Interviewer: An arginine, with its long arm and charged tip, sits on a helix near the start of our target, an isomerase from Sphaerotilaceae. The binder is a nanobody, numbered sequentially along its chain.

The target sequence is: MHTSAHDPGQAQHVARLIHFFETLNPGQLQGLAQVYTADCRFKDPFHEVQGLERIAQVYRRMYEVLLEPRFKLAQVVCEGRNCFMTWDFLFRFKRDPATPQTVHGASHLQFDDEGRICMHRDYWDTAEELYEKLPLVGGLMRWLKKRVMT

The starting nanobody is: QVQLQESGGGLVQAGESLRLSCAASGGTSSIYIMGWFRQAPGKEREFVASIFTRVDYTYAMDFVKGRFTISRDNSKNTLYLQMNSLKPEDTAVYYCAAFSPSPGFNPGSTFDYWGQGTQVTVSS

Modelled complex:
Amino acid sequence: MHTSAHDPGQAQHVARLIHFFETLNPGQLQGLAQVYTADCRFKDPFHEVQGLERIAQVYRRMYEVLLEPRFKLAQVVCEGRNCFMTWDFLFRFKRDPATPQTVHGASHLQFDDEGRICMHRDYWDTAEELYEKLPLVGGLMRWLKKRVMT
Amino acid sequence: QVQLQESGGGLVQAGESLRLSCAASGGTSSIYIMGWFRQAPGKEREFVASIFTRVDYTYAMDFVKGRFTISRDNSKNTLYLQMNSLKPEDTAVYYCAAFSPSPGFNPGSTFDYWGQGTQVTVSS
Repeated sequence: MHTSAHDPGQAQHVARLIHFFETLNPGQLQGLAQVYTADCRFKDPFHEVQGLERIAQVYRRMYEVLLEPRFKLAQVVCEGRNCFMTWDFLFRFKRDPATPQTVHGASHLQFDDEGRICMHRDYWDTAEELYEKLPLVGGLMRWLKKRVMT
Repeated sequence: QVQLQESGGGLVQAGESLRLSCAASGGTSSIYIMGWFRQAPGKEREFVASIFTRVDYTYAMDFVKGRFTISRDNSKNTLYLQMNSLKPEDTAVYYCAAFSPSPGFNPGSTFDYWGQGTQVTVSS
């Protein structure tokens, strides 16, 4: 049970976010404008960008470089305008399409007065899952950085 | 097409417990939230608690904290409300409700599906 009372509308809002992110696909990236503010700040281990077009490019490159990338959300904790979500990121590499991959991560989201995301920060548990499989960690990180930062 | 059916209501004395159940059927894969509301005579319907069907997240109002526990049986699409230490002010019709997000991001809608309600009466 959460530690404080919340507006029931917040639960519905969170459900819409879960639905949006779990059903996101490259044909529906225009829907990001319904979810993010135009000037949203976005950060993950590889990027720090601002603005909806730049955020869309981060998602677009994810679909360009990975097979069937998708998020499955697991736990959610919200207080005030802050929401933390954990998730599994599921995908396959194009070079090894028979082997499913899972990366565990979390997001910190902050909402504006209208309920849109104005700050989004991803934390990837890449060290726990990737460093256990040395020496592949450096290769994966370099590959992701090249695909995402260019 | 989602249908919700409550059960488990009844007459109890203050301090006793009841367990409400809500069976969901018909297209339940689209449901993201299930929850309980209640409506006392002459009052507006009020939210009690909800549980998400796809993530580990629950939400309940302060007036029931420590006394009511919401849970769900994943295998049977059944929502429960365990009500302990009942008080006369908990007397109400209890409704099961469900929410299914529509495509896009449309704020402001209420829960989409409602059961018929089950009466809980707590005598002093």

What surrounds that arginine?

Designer: It is target R16, and its helix also carries A11, Q12, A15, I18 and H19. Nearby are a helical stretch around Q28 to V35 and a strand running from K72 to E79. All structures and binding outcomes here come from prediction, not measurement. Each variant is compared with the template, meaning the best design so far. The starting template has no reliably modelled position on the target.

Interviewer: What does Y59F do in the nanobody's CDR2?

Designer: Predicted affinity is about the same. Without the hydroxyl, the ring is modelled against target A5, Q10 and A11, but that placement brings no clear advantage, so Y59 stays.

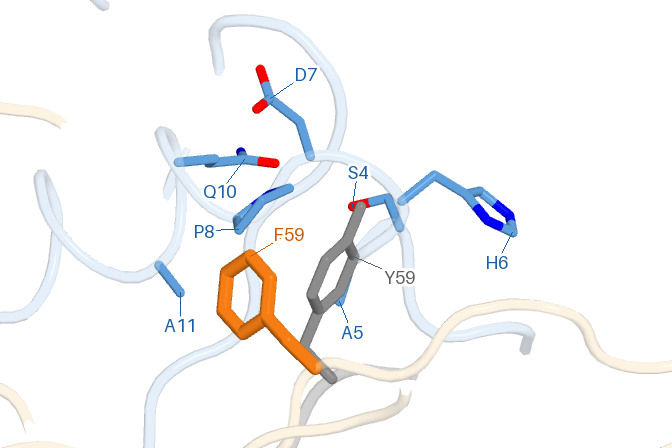
Y59F near target A5, Q10 and A11, with the old side chain in gray, the new one in orange and target residues in blue. Only one of the repeated predictions is pictured each time, with dashes for its possible hydrogen bonds; the text counts only contacts that most of the models share.

Interviewer: And I33F, in CDR1?

Designer: It underperforms in silico. A branched aliphatic side chain becomes a larger, flat ring, but neither design docks convincingly, so contacts cannot explain the difference.

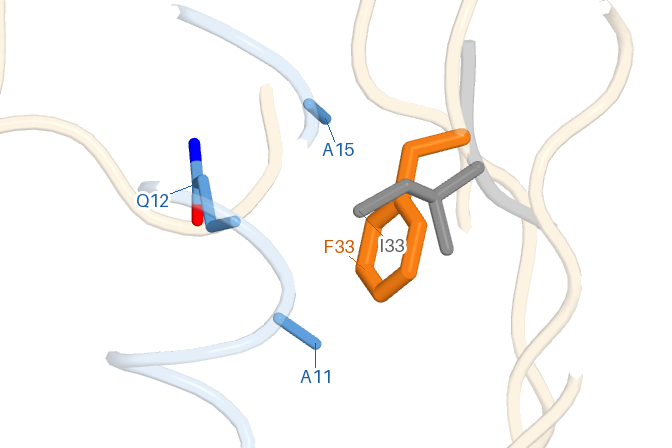
I33F with target A11, Q12 and A15.

Interviewer: How about F99N, in CDR3?

Designer: The predicted effect is negative. A small polar amide offers less surface to bury than a phenyl ring. That may matter, although the complex is uncertain both before and after.

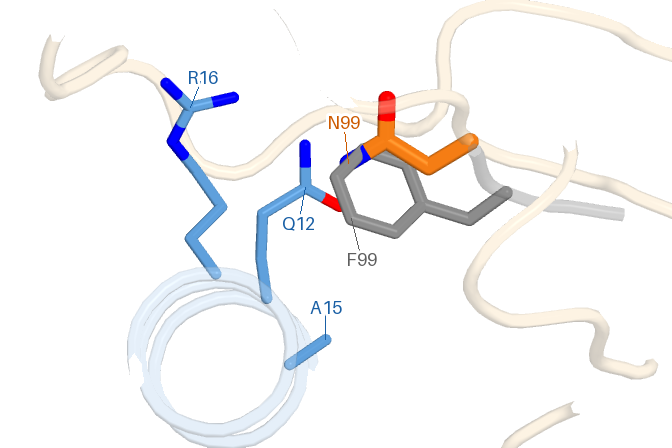
F99N beside target Q12, A15 and R16.

Interviewer: What comes of D56G, in CDR2?

Designer: Predicted affinity is lower. Glycine removes a charge and makes the backbone more flexible, but with no dependable placement for either design, the cause remains open.

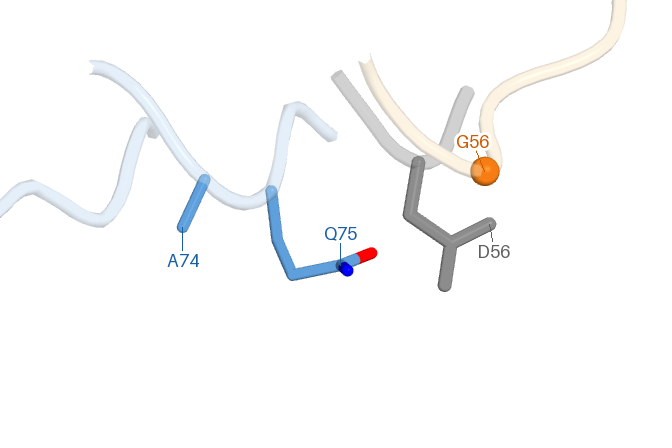
D56G near target A74 and Q75.

Interviewer: What about I33L?

Designer: This variant outperforms in silico and becomes the template. The nanobody now has a credible placement, with L33 resting against target A11 and Q12. Leucine is the same size as isoleucine but branches farther from the backbone, which may fit this part of the helix better.

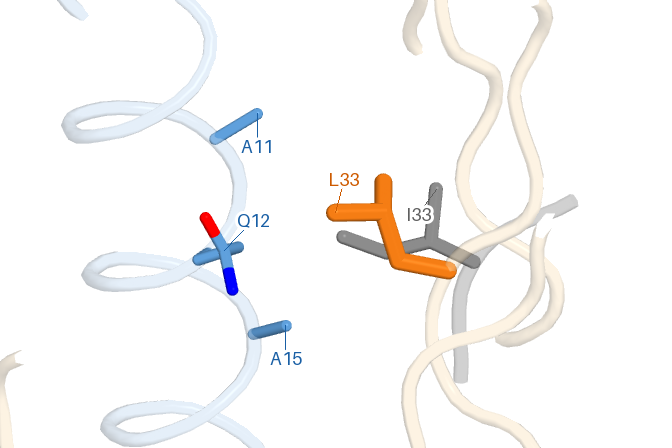
I33L with target A11, Q12 and A15.

Interviewer: How does P103Y fare in CDR3?

Designer: The predicted effect is positive, and Y103 joins L33 in the template. The proline only grazes target H19, whereas tyrosine lies against target Q28 and hydrogen-bonds to it. Its length and polar tip plausibly let the loop reach more of the surface. The gain comes even though binder R54 now approaches target K72, another positive charge.

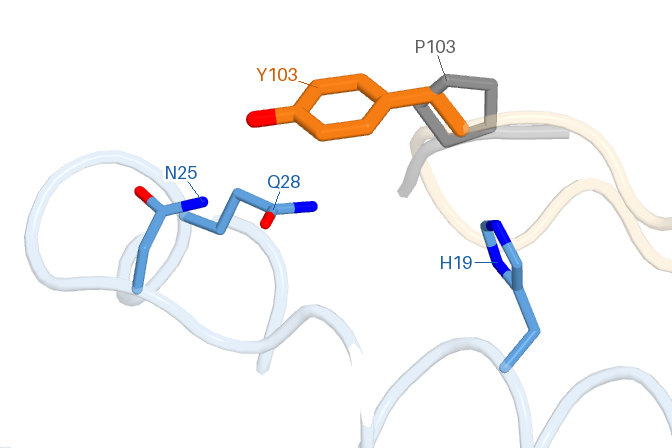
P103Y among target H19, N25 and Q28.

Interviewer: What does L33F do on this template?

Designer: Predicted affinity is much lower. Leucine's fit against target A11 and Q12 gives way to an uncertain complex. Phenylalanine now trails both aliphatic residues, which suggests that the space is too tight for a ring.

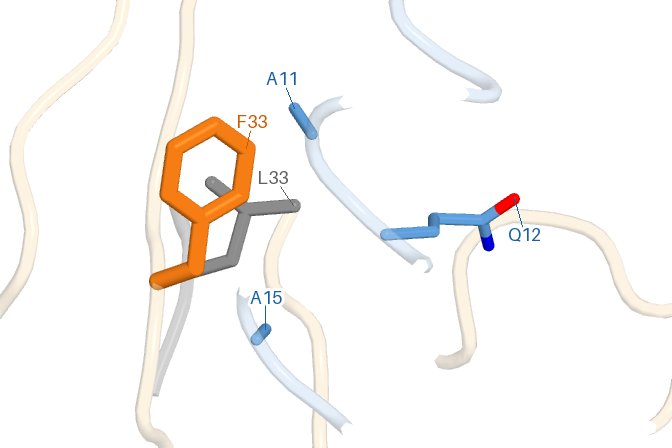
L33F facing target A11, Q12 and A15.

Interviewer: And F99Y?

Designer: It underperforms in silico. Both rings lie against target Q12, A15 and R16, and tyrosine adds a hydrogen bond to R16, so the contacts alone do not explain the loss. Perhaps taking the hydroxyl out of water costs more than the new bond repays.

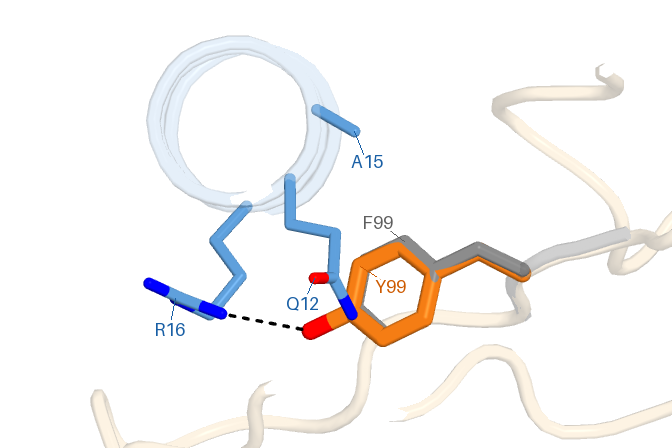
F99Y alongside target Q12, A15 and R16.

Interviewer: What happens with Y57R, in CDR2?

Designer: The predicted effect is strongly negative. Binder Y57 covers target V76 and V77 and hydrogen-bonds to the backbone of C78, while the variant cannot be placed reliably. Arginine can donate hydrogen bonds too, but its flexible, charged side chain is probably a poor cover for the valines.

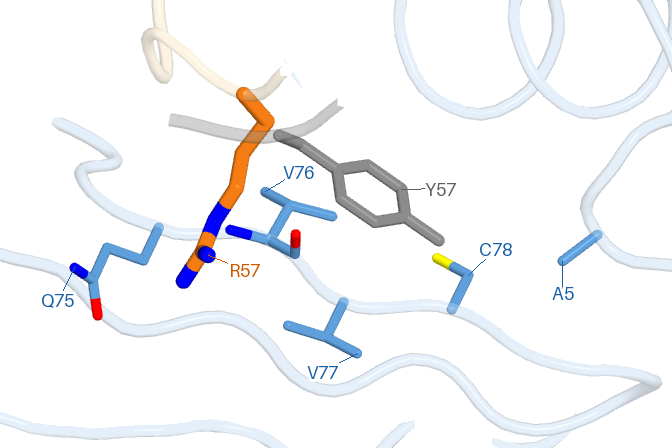
Y57R laid onto the earlier design's pose, near target V76, V77 and C78.

Interviewer: How about P101S, in CDR3?

Designer: Predicted affinity falls sharply. The proline sits against target A15, R16 and H19, and with serine the docking becomes doubtful. Proline supplies a compact nonpolar surface and restricts the loop's backbone, and losing either could be responsible.

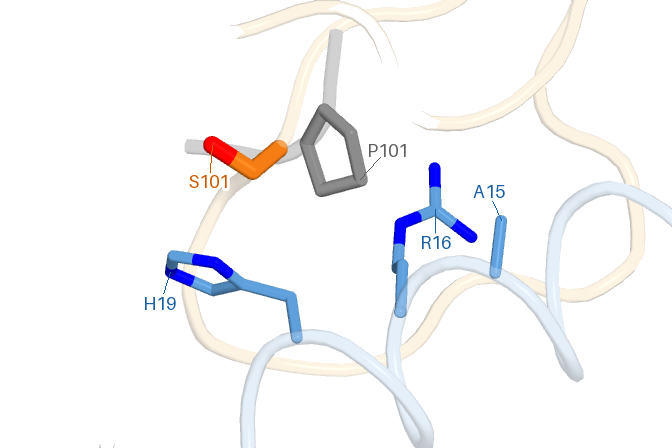
P101S with target A15, R16 and H19.

Interviewer: What about Y57M+P101Y together?

Designer: The pair underperforms badly in silico. No trustworthy complex remains to replace binder Y57's hold on the target strand or P101's on the helix. Methionine lacks the ring and hydroxyl, and tyrosine is far bulkier than proline, but the blame cannot be divided between them.

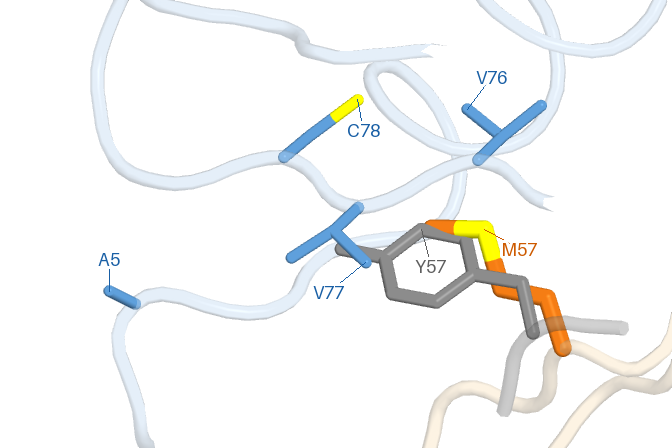
Y57M near target A5, V76, V77 and C78.

Interviewer: And Y57N+F111L, spanning CDR2 and CDR3?

Designer: Predicted affinity is far lower. In the template, Y57 lies on the target's valines and F111 leans on target Q12; the variant has no dependable placement. Both replacements trade an aromatic ring for something smaller, and this pair cannot tell us which matters.

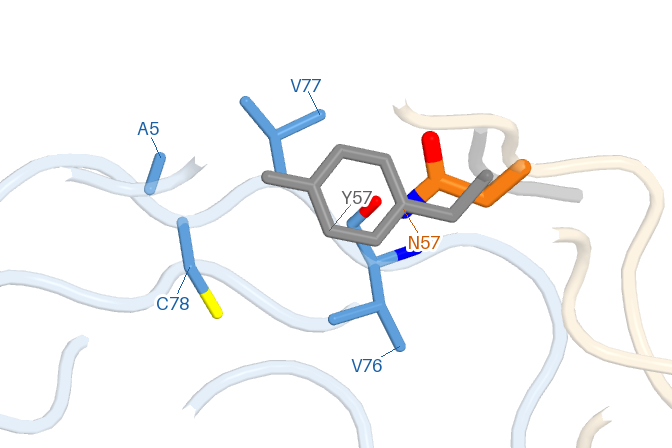
Y57N laid onto the earlier design's pose, beside target A5, V76, V77 and C78.

Interviewer: What does V55I+F105D do, again in CDR2 and CDR3?

Designer: The predicted effect is neutral, so the template stands. Isoleucine meets the same target residues as valine: I18, L73, A74 and V76. Binder F105 spreads over target H13, R16, L17, Q34 and V35, whereas aspartate only brushes R16, without a salt bridge. Elsewhere, binder R54 reaches target I18 and binder Y103 reaches target F20, while binder M61 leaves target H6. Either the large F105 patch contributes little, or other changes offset its loss.

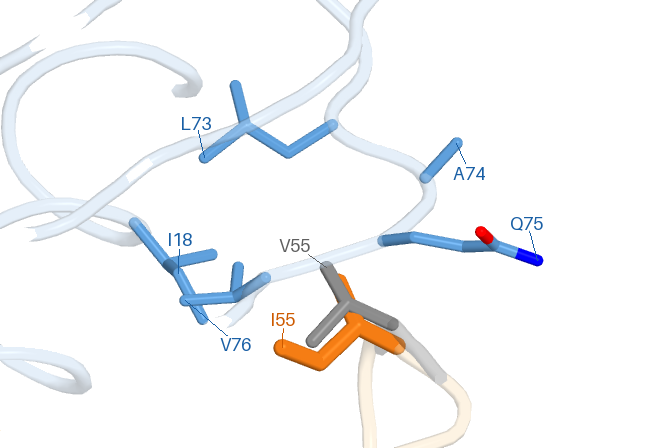
V55I among target I18, L73, A74 and V76.

Interviewer: How does L33Y turn out?

Designer: It underperforms by a wide margin in silico. Leucine's contact with target A11 and Q12 is exchanged for an unresolved placement. As with phenylalanine, the likely problem is a ring too bulky to sit this close to the helix.

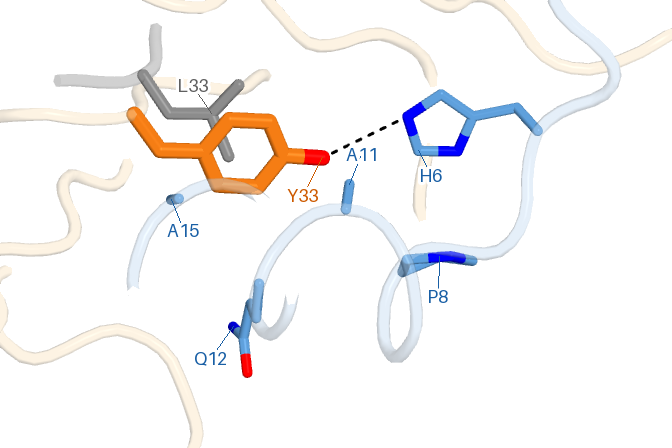
L33Y near target P8, A11, Q12 and A15.

Interviewer: What about F111L alone?

Designer: The predicted effect is heavily negative. Binder F111 touches only target Q12, yet leucine leaves the whole complex in doubt. A flat ring may suit the glutamine's amide, or may brace CDR3. This replacement could also account for the Y57N+F111L result, leaving Y57N's own effect unknown.

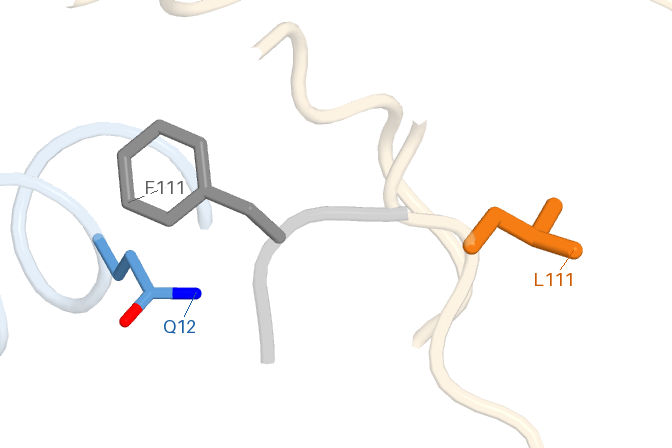
F111L laid onto the earlier design's pose, next to target Q12.

Interviewer: And F99H?

Designer: Predicted affinity is much lower. Phenylalanine lies across target Q12, A15 and R16, but histidine yields no convincing arrangement. Asparagine, tyrosine and histidine all add polarity here and all lose ground, so I infer a preference for a nonpolar side chain.

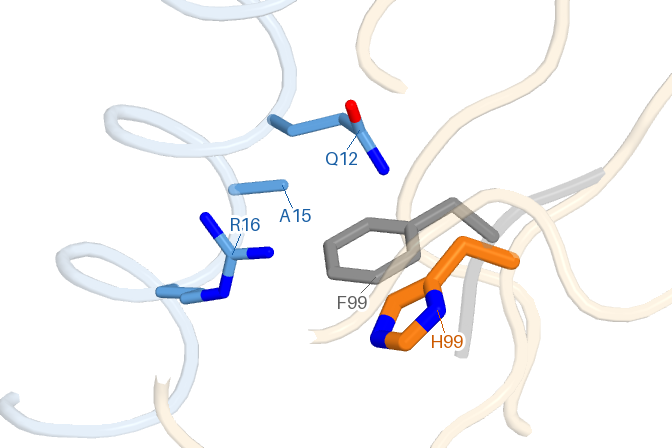
F99H laid onto the earlier design's pose, with target Q12, A15 and R16.

Interviewer: What comes of F105N+F111Y?

Designer: It performs on a par with the template in silico and is not carried forward. Asparagine gives up binder F105's broad patch and merely skims target Q34, while Y111 keeps a ring against target Q12. Binder L33, R54 and Y103 pick up target A15, I18 and H19 respectively, and binder M61 loses target H6. This fits a tolerant position 105 and a need for a ring at 111, though the two effects could be cancelling.

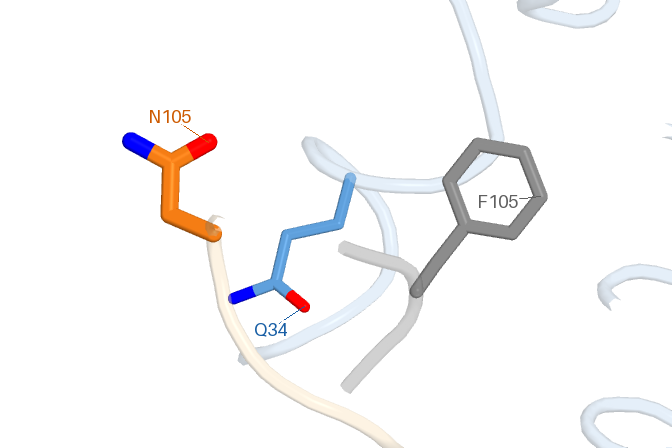
F105N near target Q34, with the old binder laid onto the new pose.

Interviewer: What about Y59K+G104P?

Designer: Predicted affinity is far higher, and this becomes the template. Binder Y59 rests on target A5 and A11, whereas K59 lies along target V77 and forms a salt bridge with E79. Binder T58 gains contact with target Q75 and backbone hydrogen bonding with V76. Binder Y57 also reaches target A5, while binder F105 lets go of target H13.

At binder position 104, proline and glycine both just graze target Q34, though proline may stiffen CDR3. Lysine suits the strand well, with a hydrocarbon stem for the valine and a positive tip for the glutamate. Still, neither replacement appears alone, so the credit belongs to the pair.

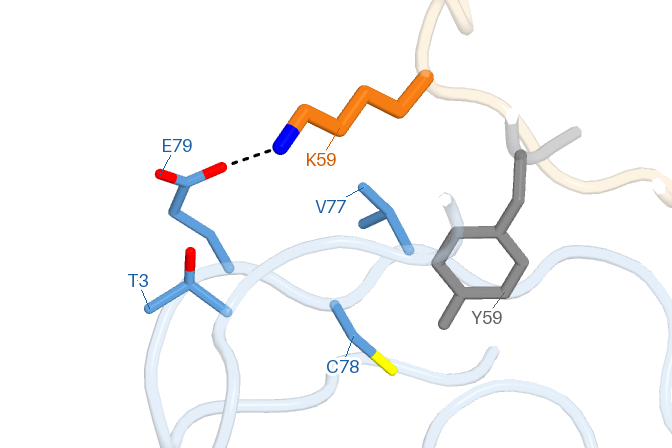
Y59K near target V77, C78 and E79, with the old binder laid onto the new pose.

Interviewer: Which design comes out best overall?

Designer: The one carrying I33L+Y59K+P103Y+G104P. It far outperforms the start in silico, and its interface is modelled with confidence.

Its sequence is: QVQLQESGGGLVQAGESLRLSCAASGGTSSIYLMGWFRQAPGKEREFVASIFTRVDYTKAMDFVKGRFTISRDNSKNTLYLQMNSLKPEDTAVYYCAAFSPSYPFNPGSTFDYWGQGTQVTVSS

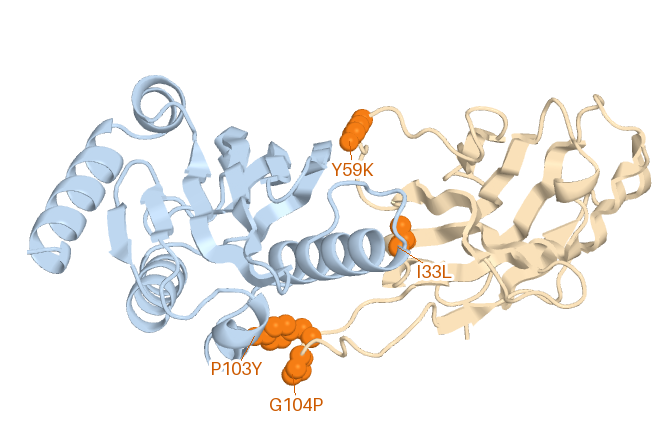
The whole final complex, with the target in pale blue, the binder in pale orange and side chains that differ from the start as orange spheres.

Interviewer: So what does this target want from a binder?

Designer: On the target helix from A11 to H19, the predictions favor close, largely nonpolar contact: leucine at binder position 33, phenylalanine at 99, proline at 101 and an aromatic ring at 111. Target R16 is flanked by binder F99, P101 and F105, with hydrogen bonds from binder S109 and the backbone of N106. Tyrosine at binder 103 extends the interface to target F20, Q28 and G31.

Along the target strand, they favor backbone pairing through binder D56 and T58, and tyrosine at 57 over the valines. They also favor lysine at 59, facing target E79, together with proline at 104. Binder positions 55 and 105 look more forgiving, though only paired replacements support that.

The predictions argue against rings at binder 33, polar groups at 99, arginine at 57, serine at 101 and leucine at 111. They also caution against judging by contacts alone, since an added hydrogen bond can accompany lower predicted affinity, and a residue that touches little of the target can be hard to replace.